Scientist: The methionine at the very start of YneJ, a transcriptional regulator from Gammaproteobacteria, lies against the CDR-H3 loop of this antibody Fv. The target chain may be just one domain of the protein.

Target: MDLTQLEMFNAVAEAGSITQAAAKVHRVPSNLTTRLRQLETELGVDLFIRENQRLRLSPAGHNFYAIANKFSR

Starting design: VH: QVQLQQSGPRLVRPSQTLSLTCAISGDSVNTNLVGWSWIRQSPSRGLEWLGRTLYLGGWENKYAVSVESRITVNPDTSRNQFTLQLNSVTPEDTALYYCARIRIEIDDKAPFDYWGQGTLVTVSS VL: QSALTQPASVSGSPGQSITISCTGTSSNIGGGYYVHWYQQHPDKAPKVLLYETRPYSSGVSSRFSGSKSGNTASLTISGLQAEDQADYHCQSATSNKEWVFGGGTKLTVL

Computed backbone of the complex, before any changes:
């Protein structure tokens, strides 16, 4: 994984929306979706639960969020 | 220096359970962002990933669809090892079995970076 | 039957460059997932050679390099040496969160 994926992950986790997170990190929504799916594939887990166009952290997503915030970059 | 040392029986009867152990030194089985996999190799199938356990603040398991009804991968933190259980084996499960580590790091791509020595398991009457 | 297609064998003479291909689909390589390469000598476990397009560690010669475009990844070995004679495997993730390997390529150094 790379720092760009972590920035995108944190932005989606905080915003609950791909579109809002994409604006925050200055990317197009399709780029975030692709990069986050690559991250989930690398980890072999779903980090988000989609509910009614909103994204929430899964149980693994909450654990990853705690771990990812230990990487000060 | 991470080392993976495999152990387990080399002959298993059809319909029985294949059980293998991978002992870890130089790392901990419960290290965050580290996954522990089983991969097998046969002339007809080549290398085939079977499944893994991943520590991510808790245990996350993933299995290949081809074996998911028969496989379990279990970590053991007290012995610093992980195991393969493959139920209801047939002669098609005859293969050279490897354990392998995958470490997910920032600014890195996650290959299988350390492998066990391999265990040839024959499934035969 | 492998999810990733590799030639069964390739050969080259010492000093030459050779390339081994690995072709997948949009559900693996073509989906932008990472591709890794492994070298396997007889009776040995596979050893990671490339992560994506670059040598995995300083212990891997810079003669080994990779490329990836569309559904295809390639391993190039320049300045071929006798010790390069081995099996080579490509590996990618899939959209189903599985890992898949190519069928393997036997490299013969003439």
């Amino acid at each position: 994984m790379d720092l760009t994926q972590l920035e995108m992950f944190n932005a989606v986790a905080e915003a609950g929306s791909i579109t809002q997170a994409a604006a925050k990190v200055h990317r197009v929504p399709s780029n975030l979706t692709t990069r986050l799916r690559q991250l989930e594939t690398e980890l072999g887990v779903d980090l988000f639960i989609r509910e009614n166009q909103r994204l929430r952290l899964s149980p693994a997503g909450h654990n990853f969020y705690a771990i990812a915030n230990k990487f000060s970059r | 220096q991470v080392q993976l040392q495999q152990s387990g029986p080399r002959l298993v009867r059809p319909s029985q359970t294949l059980s293998l152990t991978c002992a870890i030194s130089g790392d901990s089985v419960n290290t965050n962002l580290v996954g522990w996999s089983w991969i097998r190799q046969s002339p007809s199938r080549g290398l085939e990933w079977l499944g893994r356990t991943l520590y991510l603040g808790g245990w996350e398991n993933k299995y290949a669809v081809s074996v998911e009804s028969r496989i379990t991968v279990n970590p053991d933190t007290s012995r610093n090892q992980f195991t393969l259980q493959l139920n209801s084996v047939t002669p098609e499960d005859t293969a050279l079995y490897y354990c392998a580590r995958i470490r997910i790091e920032i600014d890195d791509k996650a290959p299988f970076d350390y492998w066990g020595q391999g265990t040839l398991v024959t499934v035969s009457s | 039957q492998s999810a990733l297609t590799q030639p069964a064998s390739v050969s080259g003479s010492p000093g030459q460059s050779i390339t081994i291909s690995c072709t997948g689909t949009s559900s693996n390589i073509g989906g932008g997932y990472y591709v890794h390469w492994y070298q396997q000598h007889p009776d040995k476990a596979p050893k990671v050679l490339l992560y994506e397009t670059r040598p995995y560690s300083s212990g891997v010669s810079s003669r080994f390099s990779g490329s990836k475009s569309g559904n295809t990844a390639s391993l190039t070995i320049s300045g071929l040496q006798a010790e390069d004679q081995a099996d080579y495997h490509c590996q990618s993730a899939t959209s189903n969160k599985e890992w898949v390997f190519g069928g393997g390529t036997k490299l013969t150094v003439l």

How should I read the comparisons?

Colleague: Every structure and outcome reflects a computer prediction of the interface, and none is a laboratory measurement. H: and L: mark the antibody's heavy and light chains, and target residues have no prefix. Numbering is sequential along each chain.

Scientist: The first round is H:D107Q, in CDR-H3. H:Asp107 rests on Leu3 and shares a backbone hydrogen bond with Met1. What does glutamine do?

Colleague: The predicted effect is about neutral, so the start remains the running best. Glutamine keeps both contacts, which apparently don't need a negative charge.

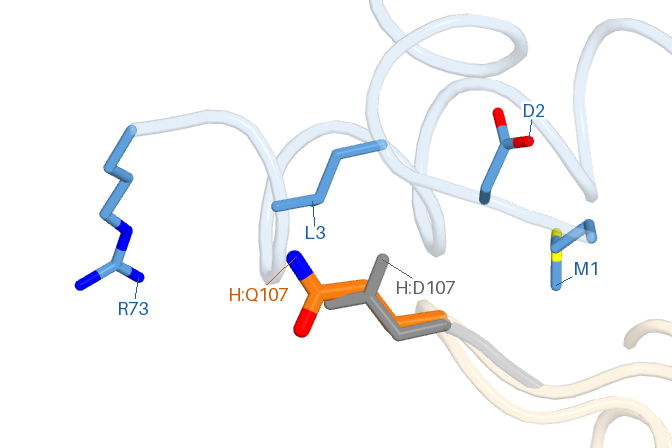
H:D107Q beside Met1, Asp2, Leu3 and Arg73, with the old side chain gray, the new one orange and target residues blue. These views use one predicted model apiece and draw its polar contacts as dashes; only those that persist from model to model count as bonds in the text.

Scientist: In CDR-H2, H:Gly57 only grazes Asn63 and Ile67. What about H:G57K?

Colleague: It is predicted to destabilize the complex greatly, and glycine stays. No reliable pose emerges. Perhaps the loop lacks room for a side chain, or needs a backbone shape that glycine allows.

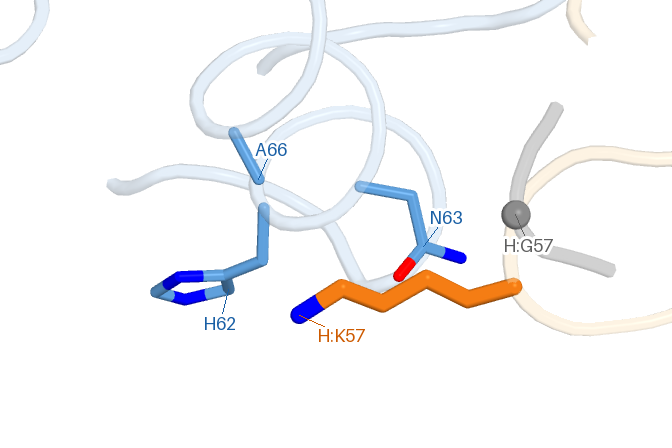
H:G57K laid onto the earlier pose, near His62, Asn63 and Ala66.

Scientist: H:L54Y changes a leucine in the same loop that lightly brushes Leu43. How does it fare?

Colleague: The modelled interaction gets much weaker, so leucine is retained. The variant's placement is uncertain, but a rigid ring may crowd the target or neighbouring antibody residues.

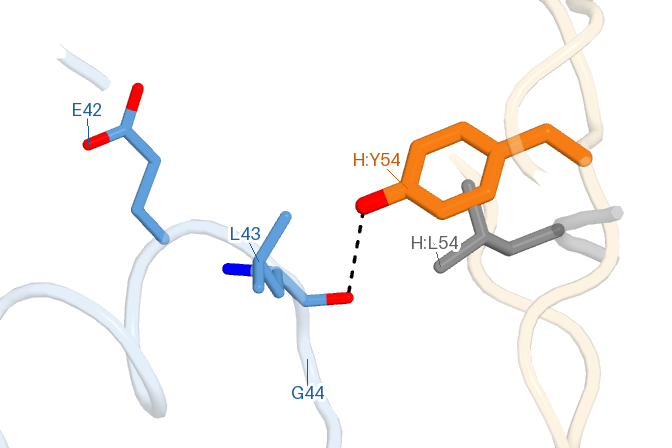
H:L54Y with Glu42, Leu43 and Gly44.

Scientist: H:Ile106, in CDR-H3, sits against Leu3, Leu6 and Phe71. What happens with H:I106V?

Colleague: The prediction hardly moves, and isoleucine stays. Valine still meets Leu3 and Phe71 but no longer reaches Leu6. A smaller branched hydrophobic residue seems sufficient for this patch.

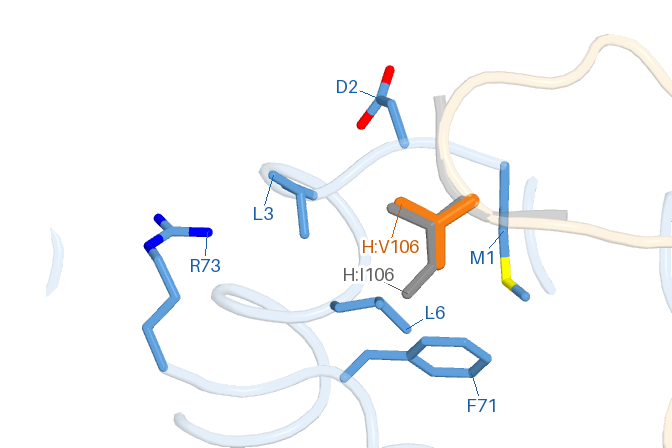
H:I106V among target residues including Leu3, Leu6 and Phe71.

Scientist: Nearby, H:Ile104 touches Met1, Glu42 and Leu43. What does H:I104H bring?

Colleague: The predicted effect is positive, making this the running best. Histidine itself keeps only Leu43, but its surroundings shift. H:Ile106 trades Leu3 for Ala68, and H:Asp107 hydrogen-bonds to the backbone of Gln5 and Leu6. Meanwhile H:Leu33 loses Met1 and H:Leu56 loses Ile67. A polar ring may suit the border between acidic Glu42 and oily Leu43, though the benefit could also come from the rearrangement.

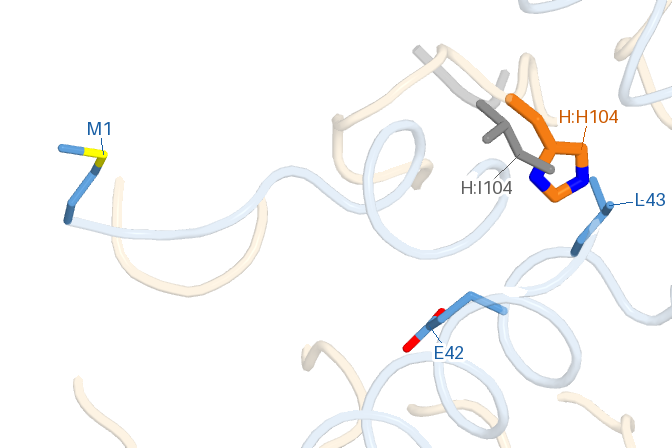
H:I104H beside Met1, Glu42 and Leu43.

Scientist: In CDR-L3, L:Lys97 lies along Glu40, Gly44, Val45 and Asp46, forming a salt bridge with Asp46. What follows from L:K97N?

Colleague: The modelled interaction gets weaker, so lysine remains. Asparagine touches Gly44 and hydrogen-bonds to Asp46. Elsewhere, H:His104 gains contact with Glu42 and H:Ile106 with Phe71, while hydrogen bonds from H:Asp107 to Gln5 and Leu6 and from L:Gly32 to Gln38 disappear. The likely cost is losing lysine's charge and reach along this acidic stretch.

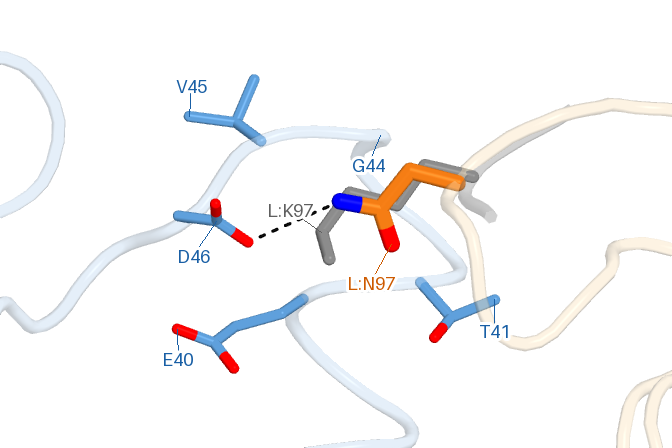
L:K97N with Glu40, Thr41, Gly44, Val45 and Asp46.

Scientist: H:Leu56, in CDR-H2, nestles against Ala60 and Phe64, and its backbone hydrogen-bonds to Asn63. How does H:L56Y compare?

Colleague: Its predicted effect is strongly negative, and the edit is dropped. There is no trustworthy pose to inspect, but tyrosine is plausibly too bulky to sit against that helix.

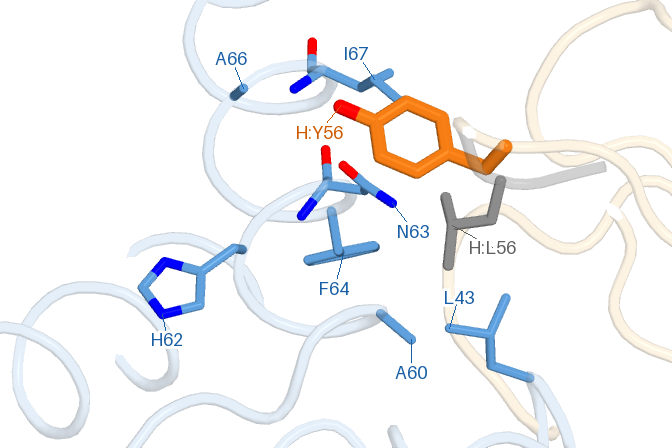
H:L56Y overlaid on the earlier pose, with target residues including Ala60, Asn63, Phe64 and Ile67.

Scientist: In the running best, H:Asp107 touches Thr4 and bonds to the backbone of Gln5 and Leu6. What about H:D107H?

Colleague: This edit is predicted to stabilize the complex and is carried forward. Histidine pairs backbone to backbone with Met1 and leans on Leu3. H:Ile106 exchanges Ala68 for Leu3 and Phe71, and H:Leu33 regains Met1. The loop seems to settle back against the target's N-terminus. Aspartate and glutamine made the same Met1 and Leu3 contacts earlier, so the benefit may depend on having H:His104.

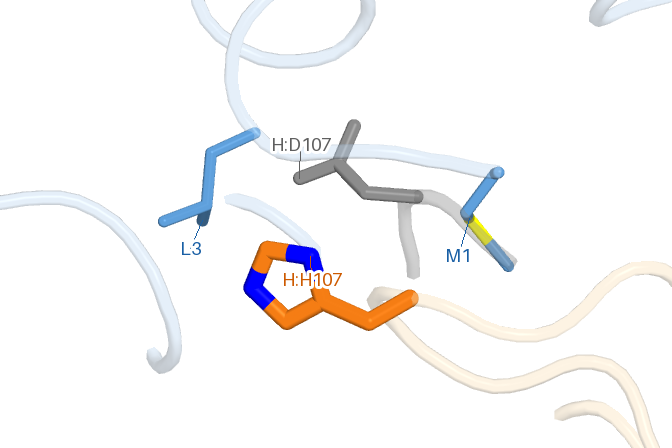
H:D107H near Met1 and Leu3, with the old binder laid onto the new pose.

Scientist: L:Trp99, in CDR-L3, makes only glancing contact with Glu42 and Leu43. What does L:W99R do?

Colleague: The modelled interaction gets stronger, and arginine joins the running best. It forms a salt bridge with Glu42 and hydrogen-bonds to that residue's backbone. Elsewhere, H:Leu56 adds packing against Asn63 and H:Leu33 loses Met1. A long, positive side chain probably suits this acidic helix end, which tryptophan left largely unused.

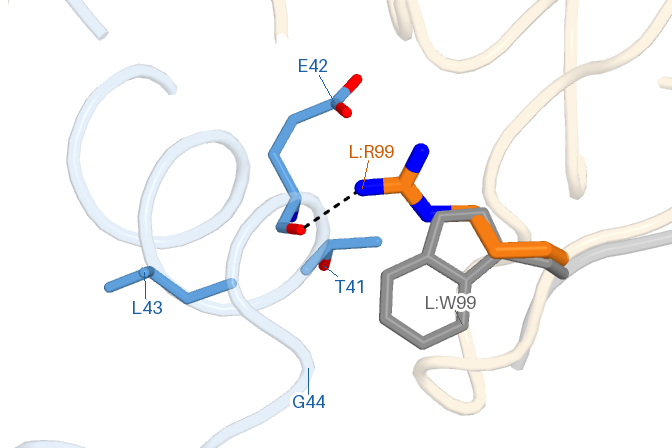
L:W99R beside Thr41, Glu42, Leu43 and Gly44.

Scientist: H:Leu56 now lies against Ala60, Asn63 and Phe64, still with its backbone bond to Asn63. How does H:L56R turn out?

Colleague: It is predicted to destabilize the complex severely, so leucine stays. The variant cannot be placed with confidence. Arginine would probably push a long, charged group into a mostly nonpolar spot, where shedding water is costly.

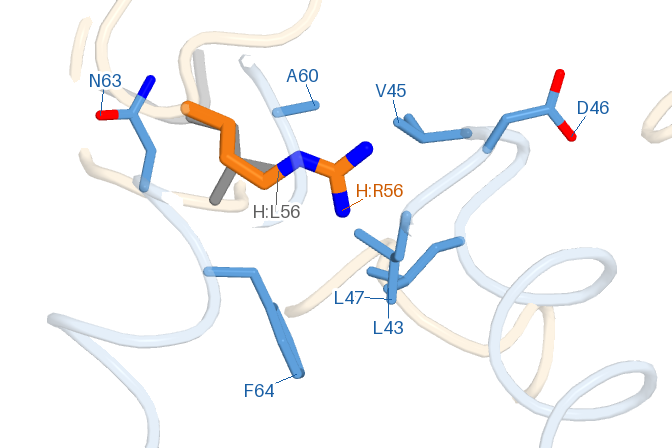
H:L56R laid onto the earlier pose, with target residues including Leu47, Ala60, Asn63 and Phe64.

Scientist: H:H104I puts isoleucine back where histidine touches Leu43. What happens in this setting?

Colleague: The predicted effect is negative, and histidine is kept. Isoleucine again contacts Met1, Glu42 and Leu43, with added packing elsewhere against Ile67, Glu42 and Arg37. However, L:Tyr34 loses its packing and backbone hydrogen bond to Glu42, and H:Leu56 its packing against Asn63. Histidine may help through how it positions its neighbours, since isoleucine touches more yet ranks lower in both comparisons.

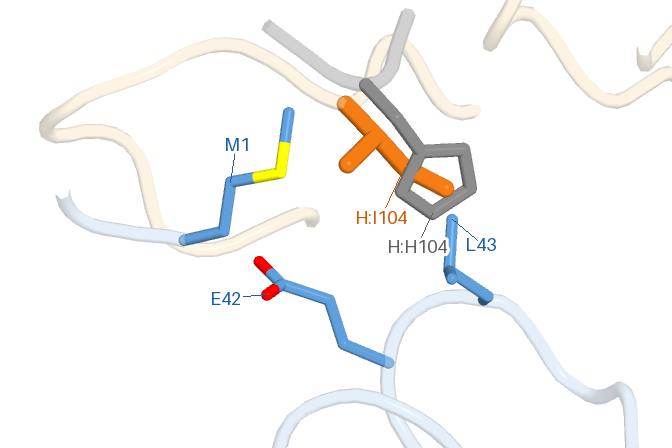
H:H104I with Met1, Glu42 and Leu43.

Scientist: Over in CDR-H1, H:Leu33 rests on Phe64 and Ile67. What is the result of H:L33D?

Colleague: The modelled interaction gets far weaker, leaving the running best unchanged. No dependable pose results. A short, charged side chain is presumably a poor partner for this hydrophobic helix face.

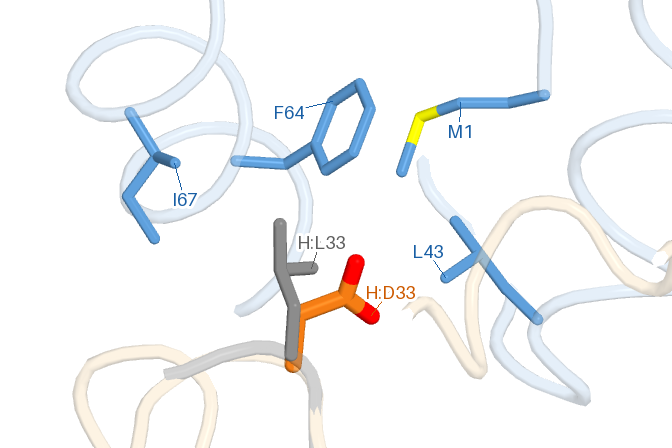
H:L33D superimposed on the earlier pose, near Met1, Leu43, Phe64 and Ile67.

Scientist: H:L56T puts threonine in place of the leucine that contacts Ala60, Asn63 and Phe64. How does that round go?

Colleague: The predicted effect is large and negative, so leucine remains. The binding geometry is unresolved, but threonine is shorter, more polar and branched near the backbone. Together with tyrosine and arginine, it suggests that both leucine's shape and its nonpolar character matter here.

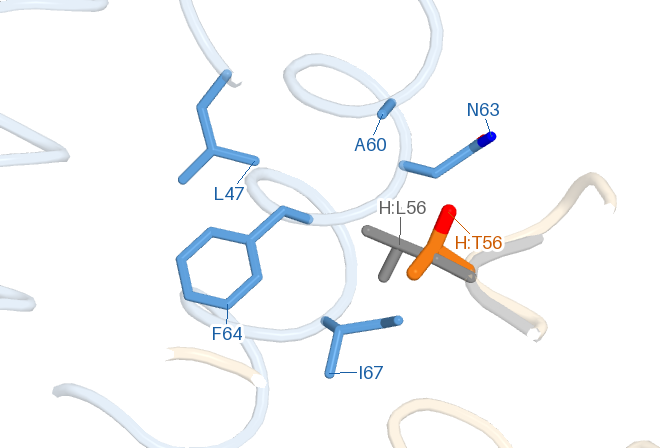
H:L56T laid onto the earlier pose, with Leu47, Ala60, Asn63, Phe64 and Ile67.

Scientist: What about H:L33K, at the leucine that meets Phe64 and Ile67?

Colleague: Lysine is predicted to destabilize the complex greatly and is not adopted. It yields no convincing pose. Since both charges fare badly, the likely trouble is putting any charge on this nonpolar surface.

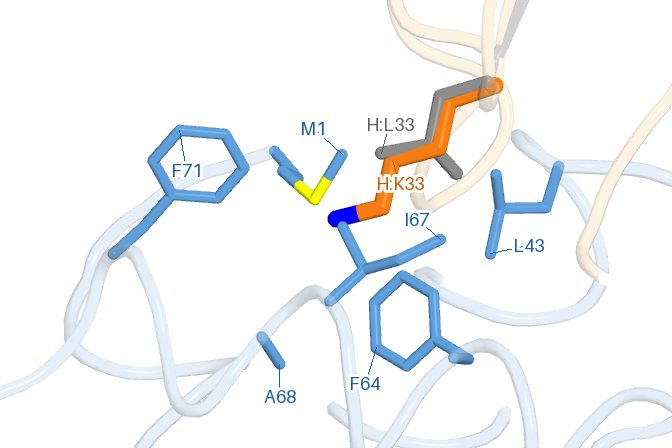
H:L33K overlaid on the earlier pose, with target residues including Phe64, Ile67 and Phe71.

Scientist: H:His107 has its backbone bond with Met1 and its contact with Leu3. What does H:H107K change?

Colleague: The modelled interaction is about as strong as before, and histidine stays. Lysine preserves both contacts, although H:Leu56 loses its packing against Asn63. The position may be tolerant because its hydrogen bond uses the main chain.

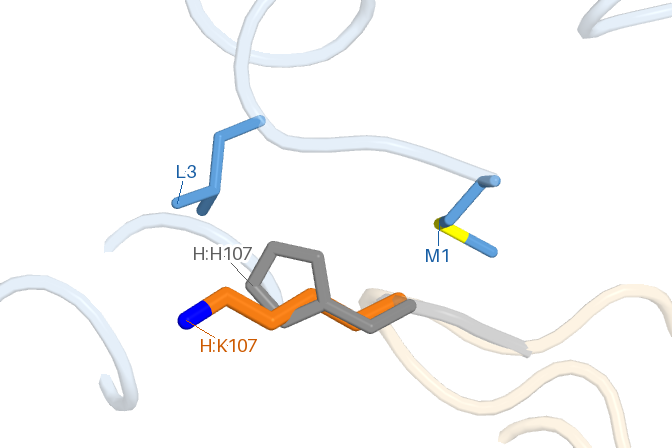
H:H107K beside Met1 and Leu3.

Scientist: Its neighbour H:Asp108 also bonds backbone to backbone with Met1. How does H:D108G fare?

Colleague: The predicted effect is roughly neutral, so aspartate is retained. Glycine keeps the bond, suggesting that the side chain is dispensable. H:Leu33 regains Met1, while H:Leu56 loses its packing against Ala60, Asn63 and Phe64. The contacts don't explain why that loss costs so little.

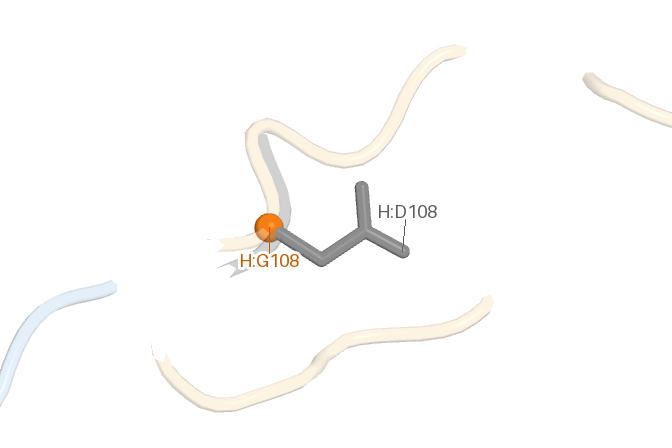
H:D108G, with no target residue close enough to be drawn.

Scientist: H:L33Y puts an aromatic ring where leucine touches Phe64 and Ile67. What is predicted?

Colleague: The modelled interaction gets much weaker, and leucine stays. Without a reliable pose the cause is uncertain, but tyrosine's bulk or hydroxyl may not fit. Being uncharged is evidently not enough here.

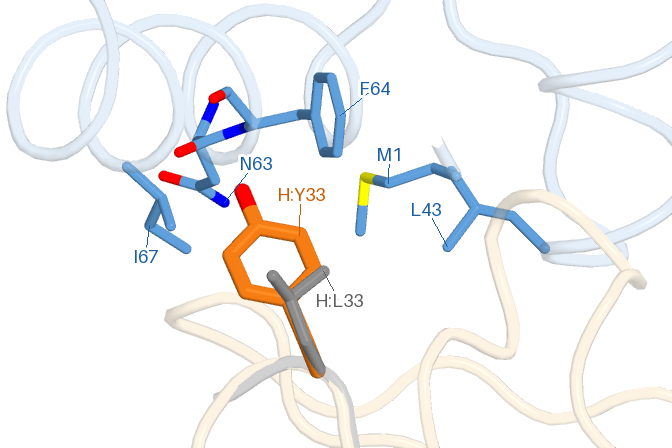
H:L33Y laid onto the earlier pose, near Met1, Leu43, Asn63, Phe64 and Ile67.

Scientist: Which design ranks highest overall?

Colleague: The one combining H:I104H, H:D107H and L:W99R. Its modelled interaction is far stronger than the start's, and its interface is predicted with confidence.

Final design: VH: QVQLQQSGPRLVRPSQTLSLTCAISGDSVNTNLVGWSWIRQSPSRGLEWLGRTLYLGGWENKYAVSVESRITVNPDTSRNQFTLQLNSVTPEDTALYYCARIRHEIHDKAPFDYWGQGTLVTVSS VL: QSALTQPASVSGSPGQSITISCTGTSSNIGGGYYVHWYQQHPDKAPKVLLYETRPYSSGVSSRFSGSKSGNTASLTISGLQAEDQADYHCQSATSNKERVFGGGTKLTVL

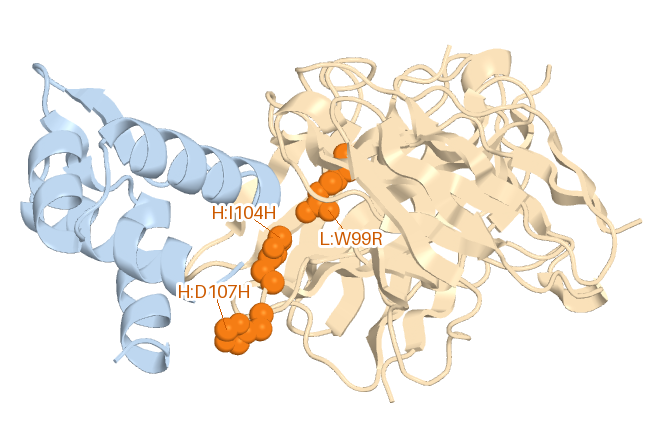
The whole final complex, with the target pale blue, the binder pale orange and side chains that differ from the start as orange spheres.

Scientist: What does this target want from a binder?

Colleague: The predictions favor leucine against the helix face around Phe64, supplied by H:Leu33 and H:Leu56. Along the acidic stretch they favor long, positive side chains, with L:Lys97 paired to Asp46 and L:Arg99 to Glu42. Beside Leu43, H:His104 is preferred to isoleucine. H:Arg52 also bonds to the backbone of Leu43 and Gly44, though no edit tests it.

At the N-terminus, they favor CDR-H3 backbone bonds with Met1 and a branched hydrophobic residue, H:Ile106 or valine, against Phe71. Side chains are freer here: lysine can replace H:His107 and glycine can replace H:Asp108, although H:Asp107 ranks below histidine once H:His104 is present.

They argue against giving up the Asp46 salt bridge, and against enlarging H:Gly57 or H:Leu54, however little those residues touch the target. They also strongly disfavor charged residues or tyrosine in place of H:Leu33 or H:Leu56, and threonine at the latter.